A tryptophan in a surface loop marks this site on a glutaredoxin-related protein from Pasteurellaceae. The site also takes in other loop residues and a helical stretch bearing both hydrophobic and charged side chains. The binder is an antibody Fv. All structures and binding effects described here are computational predictions that experiments have yet to confirm.

Target sequence: MKPIVYFAPWCPDTAPFFAELERLHADVEKVDMVGNPAGLKAFLKLRDNHPAFESVKQNGYIGIPALLLDNGDVVLDKDQLAAIFNK

Starting antibody: VH: EVQLVESGAEVKKPGSSVKVSCKASGDTSSNDIYSWVRQAPGQGLEWMGGIVRLFRIANYAQKFQGRVTITADESTSTAYMELSSLRSEDTAVYYCARVSLMDLDDGDTTIAMDVWGQGTTVTVSS VL: QSALTQPASVSGSLGQSVTISCTGSSSDGRGFRYLSWYQQHPGKAPNLMIYDTNRASGVSNRFSGSKSGNTASLTISGLQAEDEADYYCSSMTNILSAVFGGGTKLTVL

Backbone model:
């Protein structure tokens, strides 16, 4: 299963997150939640139930971009991507 | 389940502003998406703009860009639409509506305005 | 956003069927997505009838929706007096962008 990144184009973190994915040649499915109702529904369910979102919810952040890995782990910090994709 | 209750009717002078509220009750998920739609007397429905309450991100129809502001208060489950520089042609009924993520029989997802407020009549007269 | 085109009026006799069309602009093809139909009686808020081609909860099976290409249809069979209303199609290109057709007045004869 290909990793999925949930994003919105207006989020300021989107461009640097995608730049890192491109630098690492990461093969991910990109889901623009504004243009994809099914993607938005999936993201909201993930955000409501996954412990990775605990801190961002407490601090009033949305938690995007969010990378969902095949193993169910969620990555919110672009600085962790290199360790995951080994580039 | 979800009900939308709008603020009361308003009479305004040209050049002023109006702010209409829309309070959601019942199942008020933090991810609710709201639209504002108006209808001038004898005319059709006209989409003005919408907001994703969780993200506090709004978008507006080009016709209203610069005159309309849509906001939301998550703590009170209330959305607001403010229209400025009112003219007589802004006399209309203003509806709020919830945009819902709806499941289709084939397992796909669509969107539609499934719950509507009762409407707020705004009259702009000298 | 491009307007959706509907006939201004349609009519039908009690017990008959009518079809209301909704056509999007081919030059704005990205704007004809996530189609829905609304019924509005005088003085009342609109009411969702059809989302895509599915009936909304509580809507009579006399109402059916279809779509093909850039055209959608609402069909009302077994016309009753209470079906006399205005009908609107709407298209949403995304969750924060919508357009309505001009509306169709249905008269039941």
């Amino acid at each position: 299963m290909k990793p999925i990144v949930y994003f919105a184009p207006w989020c300021p973190d989107t461009a640097p997150f995608f730049a890192e994915l491109e630098r690492l040649h990461a093969d991910v499915e990109k889901v623009d939640m504004v243009g994809n109702p099914a993607g938005l529904k999936a993201f909201l369910k993930l955000r409501d139930n996954h412990p990775a979102f605990e801190s961002v919810k407490q601090n009033g952040y949305i938690g995007i971009p969010a990378l969902l890995l095949d193993n169910g782990d969620v990555v919110l910090d672009k600085d962790q991507l290199a360790a995951i994709f080994n580039k | 389940e979800v009900q939308l209750v709008e603020s009361g009717a308003e009479v305004k002078k040209p050049g002023s502003s109006v702010k209409v509220s829309c309070k959601a009750s019942g199942d008020t998920s933090s991810n609710d998406i709201y639209s504002w739609v108006r209808q001038a007397p004898g005319q059709g429905l006209e989409w003005m703009g919408g907001i994703v309450r969780l993200f506090r991100i709004a978008n507006y129809a080009q016709k209203f860009q610069g005159r309309v502001t849509i906001t939301a208060d998550e703590s009170t489950s209330t959305a607001y639409m403010e229209l400025s520089s009112l003219r007589s042609e802004d006399t209309a009924v203003y509806y709020c509506a919830r945009v819902s993520l709806m499941d289709l029989d084939d397992g796909d997802t669509t969107i539609a305005m499934d719950v509507w407020g009762q409407g707020t009549t705004v009259t702009v007269s000298s | 956003q491009s307007a959706l085109t509907q006939p201004a009026s349609v009519s039908g006799s009690l017990g008959q069927s009518v079809t209301i069309s909704c056509t999007g602009s081919s030059s704005d093809g990205r704007g004809f997505r996530y189609l829905s139909w609304y019924q509005q009686h005088p003085g009342k808020a609109p009411n969702l009838m059809i989302y895509d081609t599915n009936r909304a909860s509580g809507v009579s099976n006399r109402f059916s929706g279809s779509k093909s290409g850039n055209t959608a249809s609402l069909t009302i069979s077994g016309l009753q007096a209470e079906d006399e209303a205005d009908y609107y199609c709407s298209s949403m290109t995304n969750i924060l962008s919508a357009v309505f057709g001009g509306g169709t007045k249905l008269t039941v004869l």

Residues are numbered sequentially along each chain, not by an antibody numbering scheme. In the starting model, heavy-chain CDR-H2 meets target Trp10, while CDR-H3 lies against the helical stretch, where heavy-chain Asp103 forms a salt bridge with target Lys41. The light chain touches target Val34, Pro37 and Leu40. Each step mutates the current lead, meaning the best design so far, and is compared with it.

## Step 1: Heavy-chain Ile33Val and Phe55Pro

Heavy-chain Ile33, in CDR-H1, only grazes target Leu40, whereas Phe55, in CDR-H2, nestles against target Trp10, Met33, Leu40 and Ile62. With Ile33Val and Phe55Pro together, computed binding goes down, and both are dropped.

The variant has no reliable modelled pose. Proline removes a broad aromatic surface and restricts the backbone, making it the likelier cause, though the two mutations are not separated.

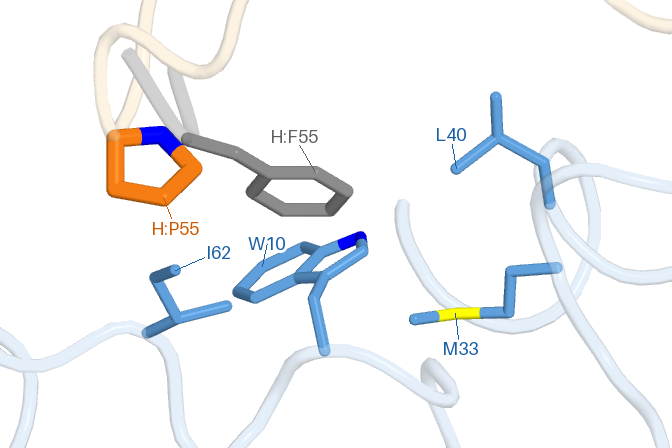
Heavy-chain Phe55Pro is overlaid on the earlier design's pose, with the old side chain in gray, the new one in orange and target Trp10, Met33, Leu40 and Ile62 in blue. In every panel, a dashed line is a polar contact in that particular model; the discussion ignores those that don't recur across predictions.

## Step 2: Heavy-chain Phe55Tyr and Thr110Asn

Phe55Tyr adds a hydroxyl to the ring in that same hydrophobic patch, and Thr110Asn replaces a CDR-H3 residue that brushes target Pro37. The variant scores below the current lead and is set aside.

Its contacts cannot be placed with confidence. Burying a hydroxyl without a hydrogen-bond partner is costly, which may count against tyrosine here, although Thr110Asn could also contribute.

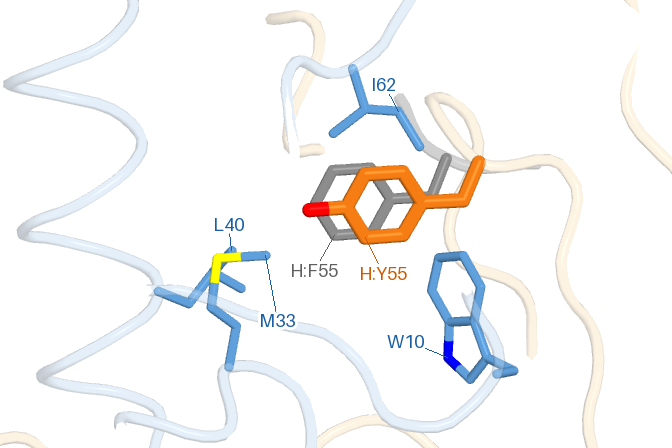
Heavy-chain Phe55Tyr is shown with target Trp10, Met33, Leu40 and Ile62.

## Step 3: Heavy-chain Phe55Arg and Ile57Val

Both of these CDR-H2 positions touch target Trp10. Phe55Arg swaps the ring for a flexible, charged side chain, and Ile57Val trims away one carbon. Computed binding goes down, so the starting design stays.

No dependable pose emerges, but a charge probably suits the nonpolar patch poorly. Every replacement of Phe55 has accompanied a loss, which suggests a preference for phenylalanine, even though each came with a second mutation.

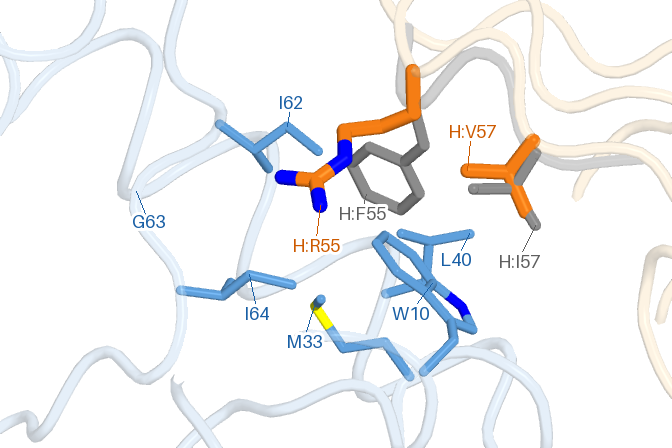
Heavy-chain Phe55Arg and Ile57Val are overlaid on the earlier design's pose beside target Trp10, Met33, Leu40, Ile62, Gly63 and Ile64.

## Step 4: Heavy-chain Leu101Val and light-chain Tyr34Phe

Heavy-chain Leu101, in CDR-H3, spans target Pro37, Leu40 and Lys41, and light-chain Tyr34, in CDR-L1, rests on Pro37. Shortening the first to valine and converting the second to phenylalanine gives a design that scores below the current lead. Neither mutation is kept.

The new contacts are uncertain. Phenylalanine retains a ring to offer the proline, so suspicion falls more on valine, which may lack leucine's reach.

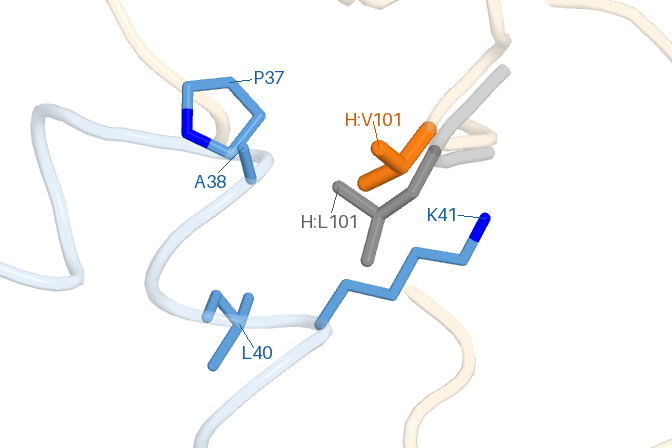
Heavy-chain Leu101Val appears with target Pro37, Ala38, Leu40 and Lys41.

## Step 5: Heavy-chain Leu101Val and light-chain Asn94Val

Leu101Val is now paired with light-chain Asn94Val, at a CDR-L3 position that leans on target Val34. Computed binding goes down sharply, and the pair is discarded.

The model again gives no trustworthy pose. A repeated loss with Leu101Val strengthens the case for leucine. The larger drop hints that a branched, nonpolar residue at light-chain position 94 carries its own cost.

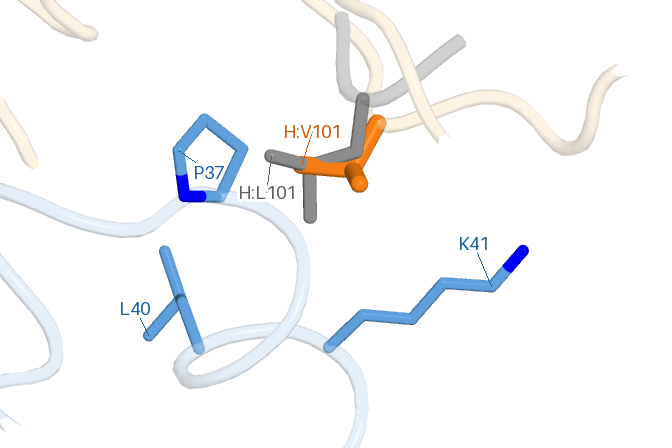
Heavy-chain Leu101Val is drawn beside target Pro37, Leu40 and Lys41.

## Step 6: Light-chain Asn94Ser

Asn94Ser alone puts a smaller polar residue where asparagine meets target Val34. Computed binding is essentially unchanged, and asparagine stays.

Serine only skims Val34, so close packing at this position seems dispensable. If valine did harm in the previous step, its shape or lack of polarity is a likelier reason than the loss of that packing.

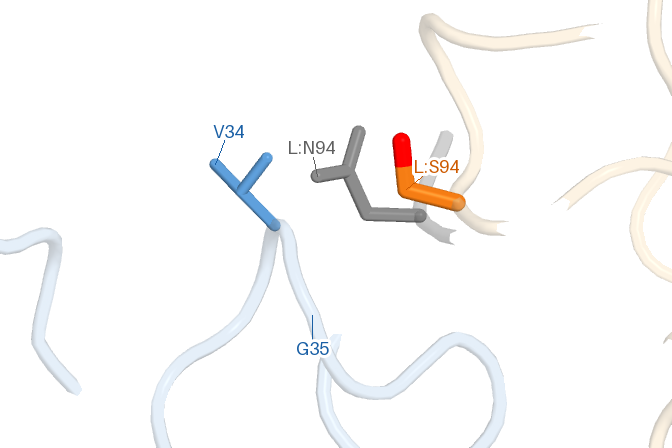
Light-chain Asn94Ser is shown near target Val34 and Gly35.

## Step 7: Heavy-chain Thr109Phe

Heavy-chain Thr109, in CDR-H3, sits against target Pro37 and Ala38. Thr109Phe, which introduces a large ring there, scores far below the current lead and is rejected.

This loss belongs to a single mutation. No reliable pose shows the cause, but proline and alanine offer a compact surface with little give, and there is probably no room for the ring.

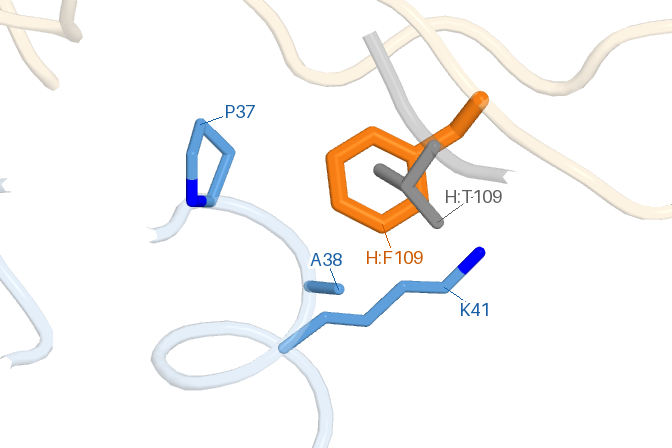
Heavy-chain Thr109Phe appears beside target Pro37, Ala38 and Lys41.

## Step 8: Heavy-chain Thr109Leu and light-chain Gly29Phe

Thr109Leu alters the same contact with target Pro37 and Ala38, while light-chain Gly29Phe changes a CDR-L1 residue with no consistent target contact. Computed binding goes down, leaving the current lead in place.

The variant's pose is unresolved. Leucine is also larger and less polar than threonine, so the result fits a preference for a small, perhaps polar residue. Replacing a flexible glycine could separately disturb CDR-L1.

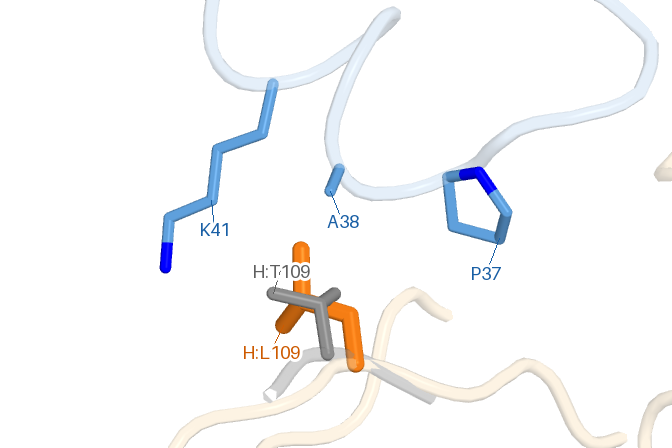
Heavy-chain Thr109Leu is drawn with target Pro37, Ala38 and Lys41.

## Step 9: Light-chain Gly31Arg

Gly31Arg adds a long, positive side chain at a CDR-L1 position that makes no lasting contact with the target. It scores about level with the current lead and is not carried forward.

Arginine finds no steady partner on the target either, and may simply point into solvent.

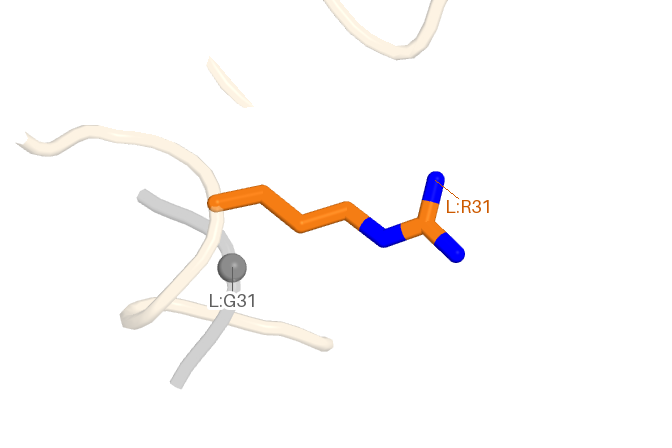
Light-chain Gly31Arg is shown with no target residue near enough to draw.

## Step 10: Heavy-chain Ile57Glu and light-chain Met92Phe

Heavy-chain Ile57 lies against target Trp10, while light-chain Met92, in CDR-L3, has no regular target contact. With Ile57Glu and Met92Phe, computed binding goes up, and this variant becomes the current lead.

Glu57 still touches Trp10, Phe92 stays off the target, and light-chain Ile95 picks up a contact with target Pro37. Glutamate may rest its methylene groups on the tryptophan while keeping its charge in water, and phenylalanine may adjust CDR-L3 from within. Either mutation, or both, could account for the gain.

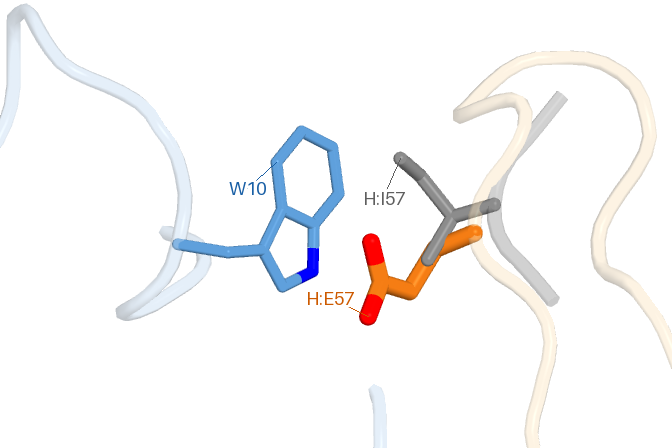
Heavy-chain Ile57Glu is shown next to target Trp10.

## Step 11: Heavy-chain Asn31Tyr and Ile111Leu

Asn31Tyr enlarges a CDR-H1 residue that touches target Leu44, and Ile111Leu moves the branch point of a CDR-H3 side chain on target Pro37. The pair scores above the current lead, and both are kept.

Tyr31 lies against target Leu44 and Asp48 and hydrogen-bonds to Arg47 and Asp48, while Leu111 retains the Pro37 contact. A ring tipped with a hydroxyl plausibly suits this mixed surface. However, leucine may also fit the proline better, so the new hydrogen bonds need not be the source of the gain.

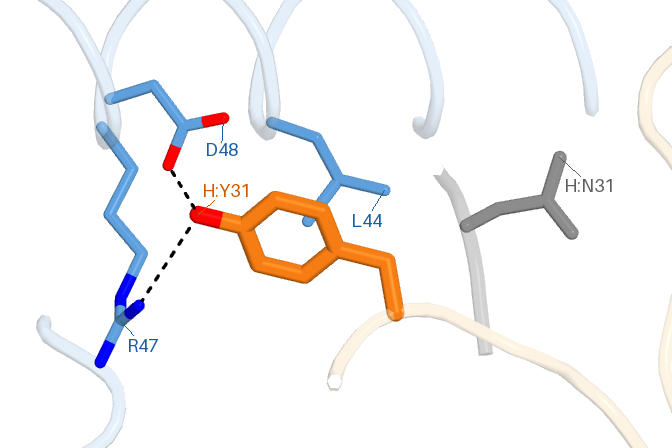
Heavy-chain Asn31Tyr appears with target Leu44, Arg47 and Asp48.

## Step 12: Heavy-chain Glu57His and Met102Phe

Glu57His changes the residue beside target Trp10, and Met102Phe changes a CDR-H3 residue without a stable target contact. Computed binding holds roughly steady, so neither is adopted.

His57 keeps the Trp10 contact, and Phe102 gains none. Light-chain Asn94 now reaches target Gly35, and light-chain Ile95 reaches target Asn36, a reminder that added contacts do not always improve a prediction. A negative charge at heavy-chain position 57 appears not to be essential.

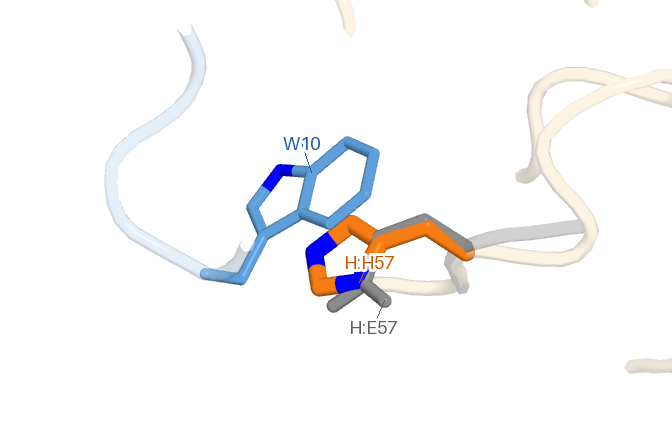
Heavy-chain Glu57His is drawn beside target Trp10.

## Step 13: Heavy-chain Val52Ser

Heavy-chain Val52, in CDR-H2, makes no persistent contact with the target. When Val52Ser makes it smaller and polar, computed binding goes up, and the mutation joins the current lead.

Ser52 does not engage the target either, but its neighbors gain contacts: heavy-chain Leu54 with target Ile62, and heavy-chain Phe55 with target Ala8 and Ile64. The benefit belongs to this one mutation and looks indirect. Serine probably lets the loop settle further into the hydrophobic patch.

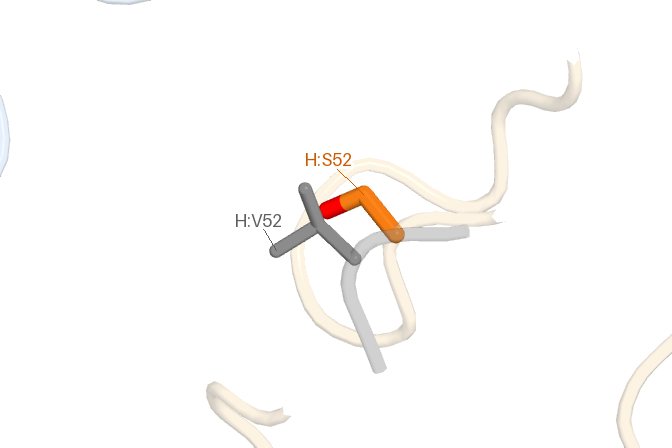
Heavy-chain Val52Ser is shown with no target residue close enough to include.

## Step 14: Heavy-chain Glu57Tyr and light-chain Ile95Pro

In the current lead, heavy-chain Glu57 touches target Trp10. Light-chain Ile95, in CDR-L3, rests on target Val34 and Leu40, and its backbone hydrogen-bonds to that of Val34. Combining Glu57Tyr with Ile95Pro sends computed binding down steeply, and both are dropped.

Tyr57 has no steady hold on the target. Pro95 loses the hydrogen bond and merely grazes Val34 and Leu40, and heavy-chain Phe55 loses target Ala8 and Ile64. Proline lacks a backbone NH and constrains the loop, which could explain the missing bond, while tyrosine may unsettle CDR-H2. Their shares of the loss cannot be separated.

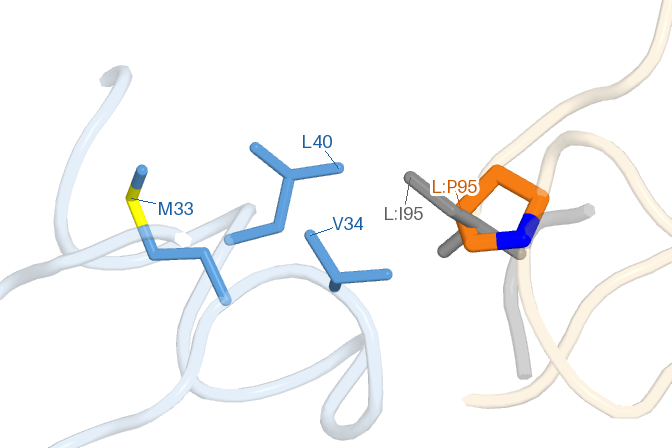
Light-chain Ile95Pro appears with target Met33, Val34 and Leu40.

## Step 15: Heavy-chain Tyr31Asp and light-chain Tyr34Phe

Heavy-chain Tyr31Asp replaces the residue engaging target Leu44, Arg47 and Asp48, and light-chain Tyr34Phe removes the hydroxyl from a ring on target Pro37. The variant scores about even with the current lead, which is retained.

Asp31 keeps only the Leu44 contact, and Phe34 still sits on Pro37. Either the Tyr31 hydrogen bonds add little, or Phe34 offsets their loss. The apparent tolerance of Tyr34Phe also points to Leu101Val as the main problem in step 4.

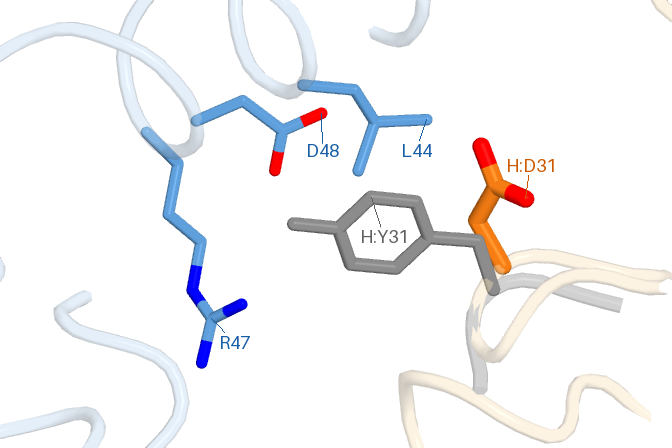
Heavy-chain Tyr31Asp is shown with target Leu44, Arg47 and Asp48.

## The resulting design

The best design overall comes from step 13. It carries heavy-chain Asn31Tyr, Val52Ser, Ile57Glu and Ile111Leu, along with light-chain Met92Phe. Its computed binding is far above that of the starting antibody, and its interface is predicted with confidence.

Final antibody: VH: EVQLVESGAEVKKPGSSVKVSCKASGDTSSYDIYSWVRQAPGQGLEWMGGISRLFREANYAQKFQGRVTITADESTSTAYMELSSLRSEDTAVYYCARVSLMDLDDGDTTLAMDVWGQGTTVTVSS VL: QSALTQPASVSGSLGQSVTISCTGSSSDGRGFRYLSWYQQHPGKAPNLMIYDTNRASGVSNRFSGSKSGNTASLTISGLQAEDEADYYCSSFTNILSAVFGGGTKLTVL

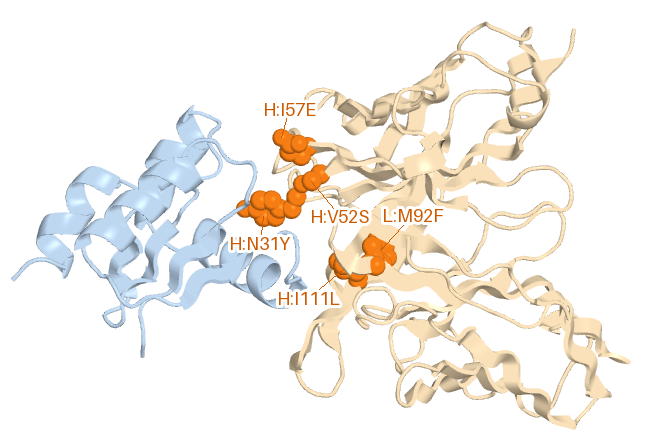
The whole final complex shows the target in pale blue and the antibody in pale orange, with side chains that differ from the start as orange spheres.

## What this target wants

At the hydrophobic patch around target Trp10, Met33 and Leu40, the predictions favor phenylalanine at heavy-chain position 55, supported by Leu54 and a small serine at 52. Heavy-chain position 57 appears more forgiving, with glutamate and histidine both maintaining contact with Trp10.

Along the helical stretch, they favor leucine's reach at heavy-chain 101 and a compact threonine at 109. An aliphatic side chain at heavy-chain 111 and an aromatic ring at light-chain 34 help enclose target Pro37. The salt bridge from heavy-chain Asp103 to target Lys41 persists, though no mutation tests it. Tyrosine fits at heavy-chain 31, but its hydrogen bonds may be optional. Beside target Val34, light-chain Ile95 supplies both hydrophobic packing and a backbone hydrogen bond, and position 94 accepts a small polar residue.

The predictions argue most directly against a bulky ring at heavy-chain 109. With less certainty, because the mutations came in pairs, they also disfavor replacing heavy-chain Phe55, shortening heavy-chain Leu101, and placing tyrosine at heavy-chain 57, valine at light-chain 94 or proline at light-chain 95.